Engineer: The starting design is a nanobody against a bacterial flavodoxin, with both chains numbered sequentially rather than by an antibody scheme.

Target: MMKTVIVYGSTTGNCQKAAEAIAEAIGGADLQEVSGVDFSTLDHDLIILGSSTWGVGDLQDDWEGKISELEDADFGDKKIALFGTGDQYGYSSSFVDAIGKIYNALKNKDNVVGRVDVEGFSFDSSEAVVDGKFVGLPLDYDNDEAKAEEDIASWVEKLKG

Nanobody: QVQLQESGGGLVQPGGSLRLSCAASGRGAVLLLAGWFRQAPGKGREFVASIGYTGDYTDYTDSVKGRFTISRDNAKNTMYLQMNNLKPEDTATYYCARLRATRYGLLEEDADHWGQGTQVTVSS

Predicted starting complex, target first:
């Protein structure tokens, strides 16, 4: 079993719900709110980073306070997976942009795993799409919670192997 | 809304085996964390075993370790409990449950959906 930490930032609770659901699916992950995290002390094999998207494409507030610390973090050869919550219909031009902002802050983007095909989502644009794929898992709890949990299940299977 | 349906209970002699199944259907049938509880007459529901979606995480109450094996077939949305070397004290109604734990707690209150139960009776 890969030792896993999930670091999340959530304002409305959807990203916390998503983080908890991912932890349930893995069945042993540590959960940490981003506001209290020290990236330099994480001793896990897989680091999962998640944020809600606020306003027009903005990072969640606690993440904004930590993004420079993330930019300075060196995760070595650890695997990194990203997720984010958003509203694909209500914010279709900035859908899950926070995933993209976290990705861009990472020193070693080659460590990122768990990219997701854009099929199955209805949106106009997203900073999270790089080279035709999401760099992490988009989750739309506001519009379809059951699909979000199905996507989590499929995603964690991909992370396992 | 998710529905959980147990099957496979019955009457068995001490030392025998049974395999319980829990089929999930409906909206929300993908169970990210799931498990089995049991209830003997006059007692509360007690945790038996749990399994994460990938199957890599499993947990068991001490009294069943080495005798019971939890597994799942995600293509069928079905969870299983293989019960070997059954003892009279295993006699209970067995319930499958969808677990929604925010911490590692394996208590009745960690479940948000239950099946109807299946009776397992171990008697000579």

How does it sit?

Analyst: Every structure and outcome here is computed, with nothing measured in an assay. The nanobody lies across two target helices carrying exposed alanines and acidic residues. In CDR1, its L32 packs against target A21, A25, E149, I152 and A153. CDR2 reaches target A25, G27 and K160, while CDR3 supplies salt bridges.

Engineer: What does V30T do?

Analyst: V30, in CDR1, rests against target E150. The mutant is predicted to bind far worse, with no reliable pose. Threonine swaps a methyl for a hydroxyl at nearly the same size, so nonpolar character probably matters here.

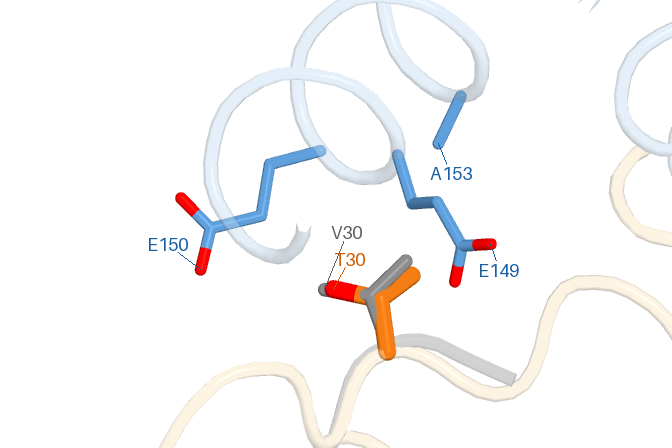
V30T near target E149, E150 and A153, with the old side chain gray, the new one orange and target residues blue. The close-ups each come from a single predicted structure, whose polar contacts are dashed; the text counts only contacts that most of the models share.

Engineer: And R98Y, at the base of CDR3?

Analyst: R98 has no consistent contact with the target. Even so, the substitution is predicted to diminish binding sharply, leaving the placement uncertain. Contacts don't explain this; arginine may support the loop or complement the acidic surface from a distance.

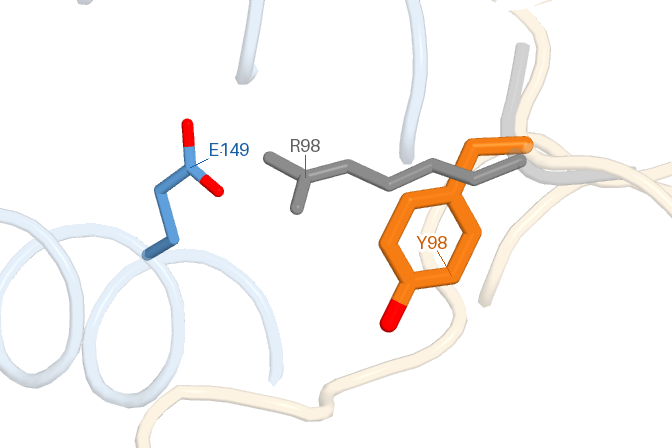
R98Y near target E149.

Engineer: What about R100F?

Analyst: R100, in CDR3, forms salt bridges with target E24 and E149, one on each helix. With phenylalanine, the nanobody is predicted to bind much more weakly and finds no convincing pose. An uncharged ring cannot pair with those carboxylates, which is the likely cost.

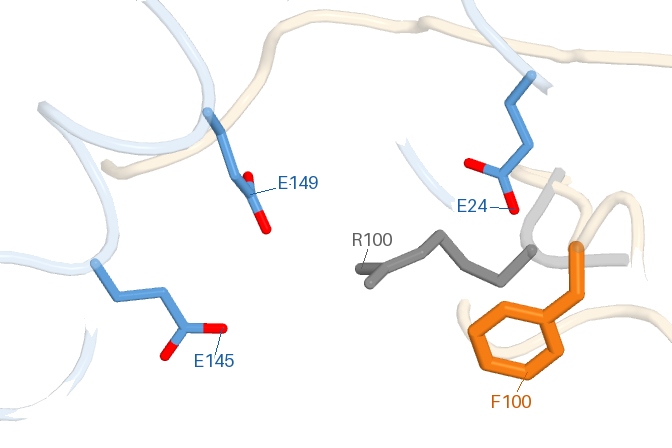
R100F with target E24, E145 and E149.

Engineer: How does Y57L fare?

Analyst: Y57, in CDR2, lies against G27 in a target loop. Leucine is predicted to diminish binding greatly, and no dependable pose emerges. Glycine leaves the backbone exposed, and a flat ring probably covers it better than a branched chain.

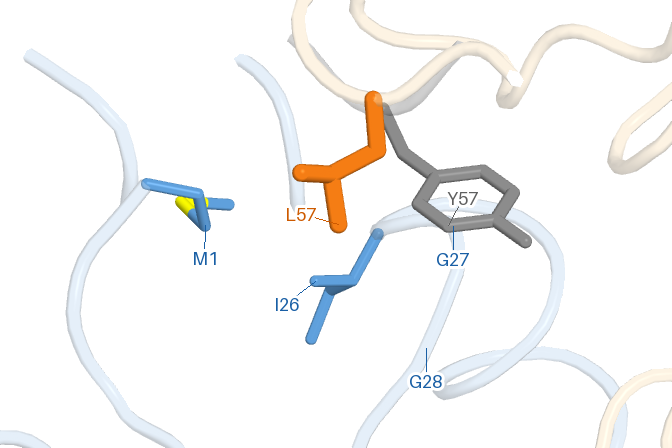
Y57L beside target M1, I26, G27 and G28.

Engineer: What happens with L33S?

Analyst: L33, in CDR1, packs against target E24. This mutant is predicted to bind far more weakly, without a settled position. Serine is presumably too short and polar to cover the glutamate's methylene groups.

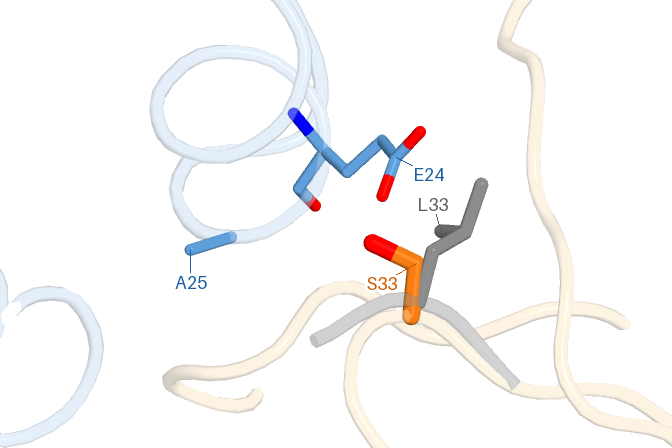
L33S near target E24 and A25.

Engineer: And G52S, in CDR2?

Analyst: G52 only grazes target E24 and A25. Serine is predicted to boost binding, and this mutant becomes the current lead. S52 hydrogen-bonds to the backbone of target I26, as does the nanobody's T54. Its V30 gains target E149, while its L32 loses target I152. A small hydroxyl seems well suited to anchoring CDR2 at the helix end.

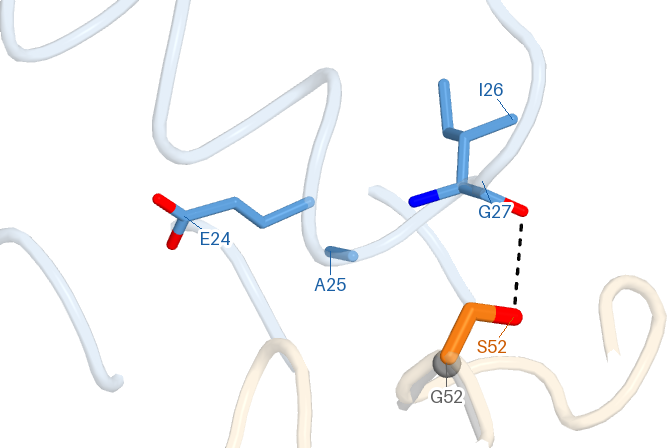
G52S with target E24, A25, I26 and G27.

Engineer: With S52 in place, what does Y53K do?

Analyst: Y53, in CDR2, makes a backbone-to-backbone hydrogen bond with target A25 and packs against A25, A153 and E157. Lysine is predicted to bind much worse than the current lead, with no trustworthy pose. Despite the nearby acids, a positive charge apparently cannot replace a broad ring over the alanines.

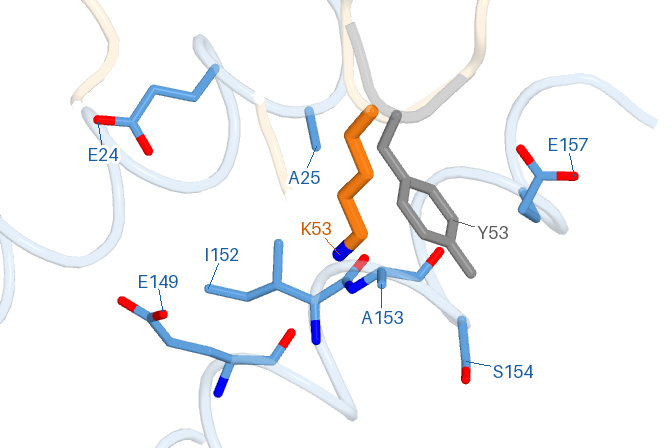
Y53K near target E24, A25, A153 and E157.

Engineer: What about R100T?

Analyst: R100 still bridges target E24 and E149. Threonine is predicted to diminish binding severely, and the pose becomes uncertain. Neither an aromatic nor a small polar residue stands in for arginine, suggesting that charge and reach both matter.

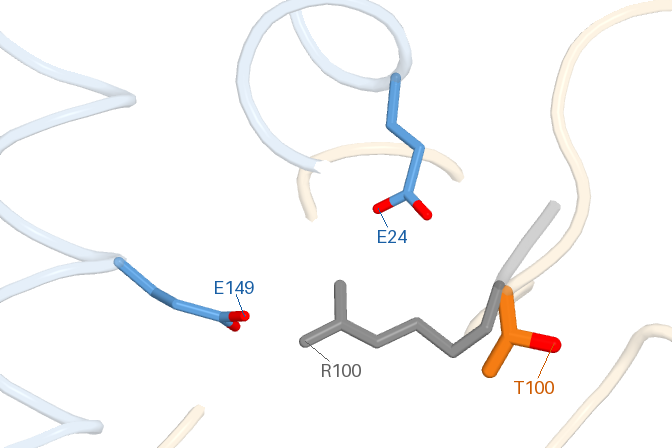
R100T near target E24 and E149.

Engineer: And V30S?

Analyst: V30 now touches both E149 and E150 on the target. The serine mutant is predicted to bind far more weakly and has no clear placement. Like threonine, it probably supplies too little nonpolar surface against the glutamate stems.

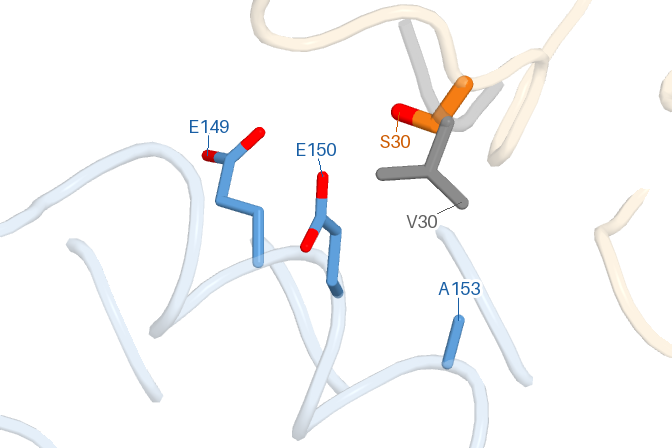
V30S near target E149, E150 and A153.

Engineer: What does L106I do?

Analyst: L106, in CDR3, makes no lasting contact with the target. The mutant is predicted to bind more tightly and becomes the current lead, carrying S52 and I106. Isoleucine makes no steady contact either. Elsewhere, nanobody D56 gains a hydrogen bond to the backbone of target M1, and nanobody T102 packs against target L31, while nanobody L32 loses contact with target E24. The effect looks indirect, perhaps through the shape of CDR3.

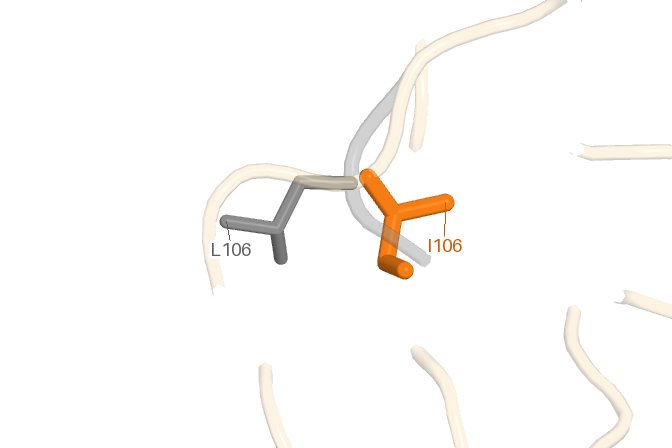
L106I, with no target residue close enough to be drawn.

Engineer: How about L33I?

Analyst: L33 still rests on target E24. Isoleucine is predicted to diminish binding greatly, leaving no credible pose. Taken with serine, this suggests that the position needs leucine's particular shape and reach, beyond simple hydrophobicity.

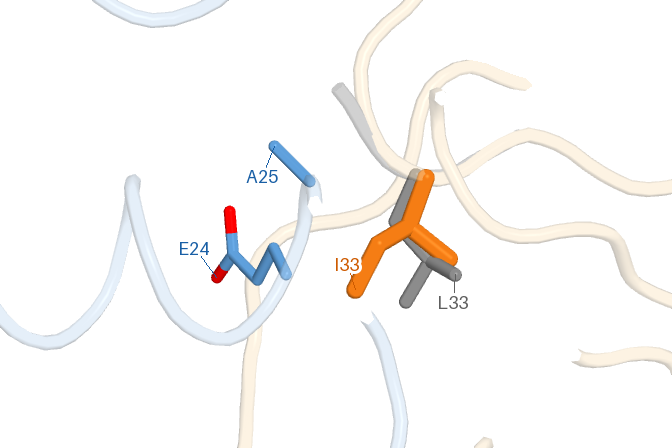
L33I near target E24 and A25.

Engineer: What does V30T do in the current lead?

Analyst: Here V30 packs against target E149 and E150. Once again, threonine is predicted to bind far worse, and its placement is unresolved. The apparent preference for a nonpolar side chain holds in both backgrounds.

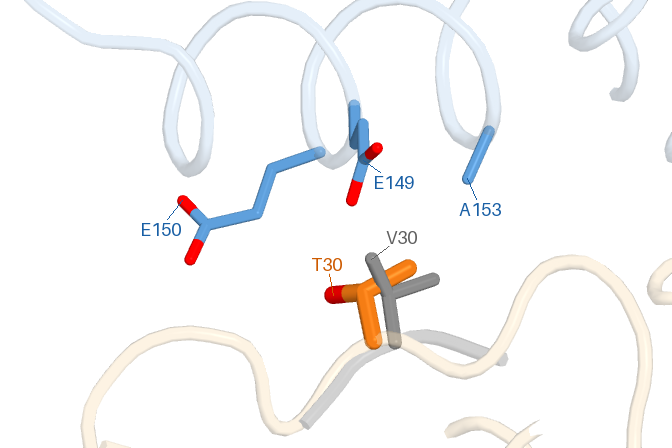
V30T with target E149, E150 and A153.

Engineer: And Y57N?

Analyst: Y57 now covers target G27 and G28. The substitution is predicted to diminish binding substantially. Asparagine keeps the contact with target G27 but loses G28. As with leucine, the smaller side chain probably cannot match the ring's coverage.

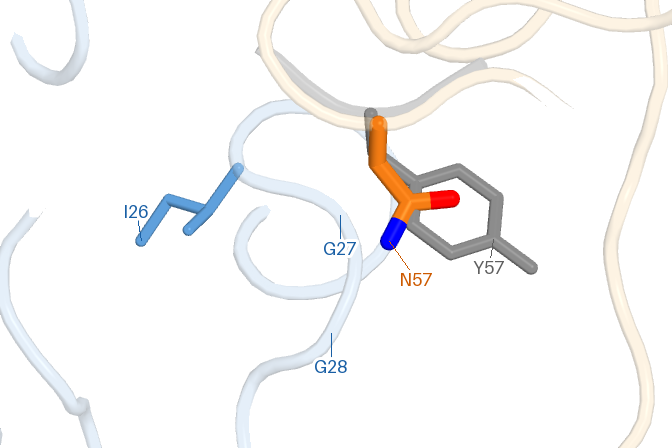
Y57N beside target I26, G27 and G28.

Engineer: What about Y53N?

Analyst: Y53 retains its backbone bond to target A25 and its packing against A25, A153 and E157. With asparagine, the design is predicted to bind much more weakly, and no firm pose appears. Both replacements could in principle make the backbone bond, so the ring's packing is the likely loss.

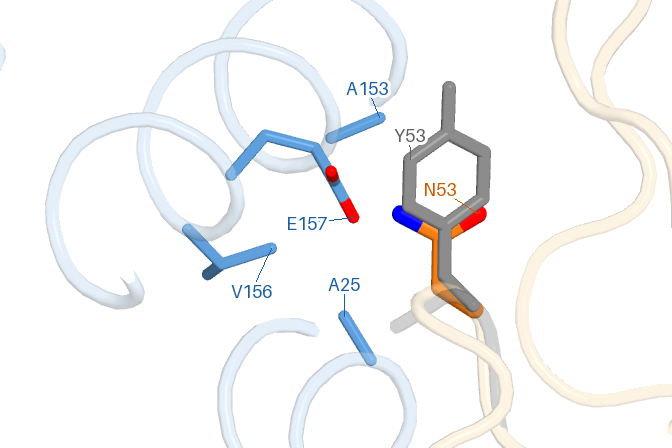
Y53N near target A25, A153, V156 and E157.

Engineer: How does G28I, in CDR1, fare?

Analyst: The nanobody's G28 just brushes target A146 and E150. The mutant is predicted to bind far worse. Isoleucine only skims E150, and the nanobody loses its R27 salt bridge to target D144, its V30 packing on target E150 and its D56 hydrogen bond to target M1. A bulky, branched residue may distort a loop that relies on glycine's flexibility.

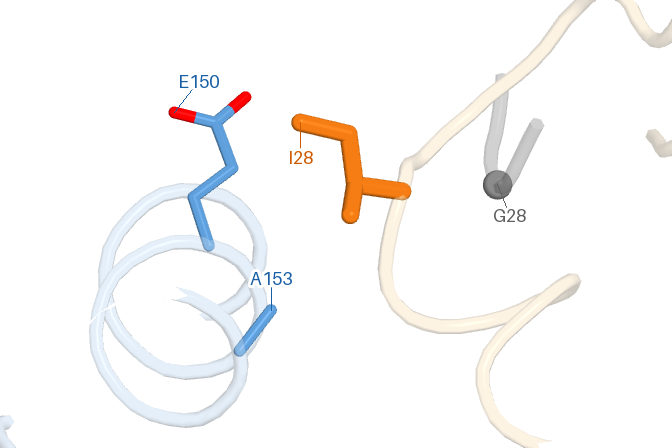
G28I near target E150 and A153.

Engineer: Which design is best overall?

Analyst: The one carrying G52S and L106I. It is predicted to bind far better than the start, with a confidently modelled interface.

Final design: QVQLQESGGGLVQPGGSLRLSCAASGRGAVLLLAGWFRQAPGKGREFVASISYTGDYTDYTDSVKGRFTISRDNAKNTMYLQMNNLKPEDTATYYCARLRATRYGILEEDADHWGQGTQVTVSS

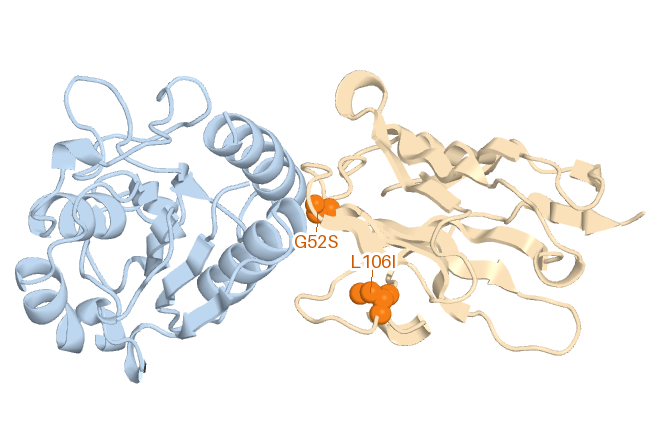
The whole final complex, with the target pale blue, the nanobody pale orange and the side chains that differ from the start as orange spheres.

Engineer: So what does this target want from a binder?

Analyst: The predictions favor nonpolar packing across the two helices, supported by charge pairs. On the nanobody, that means valine at 30 against target E149 and E150, leucine at 33 against target E24, and tyrosines at 53, over the alanines, and 57, over the glycine loop. Arginine at 100 bridges target E24 and E149, and serine at 52 bonds to the backbone of target I26. Nanobody L32 packs broadly, while its R27 and D56 pair with target D144 and K160, though none of those three is tested by substitution.

Away from direct contact, the predictions favor arginine at 98 and isoleucine at 106. They disfavor polar residues at 30, serine or even isoleucine at 33, loss of either tyrosine ring, loss of the charge at 100, and bulk in place of the nanobody's G28.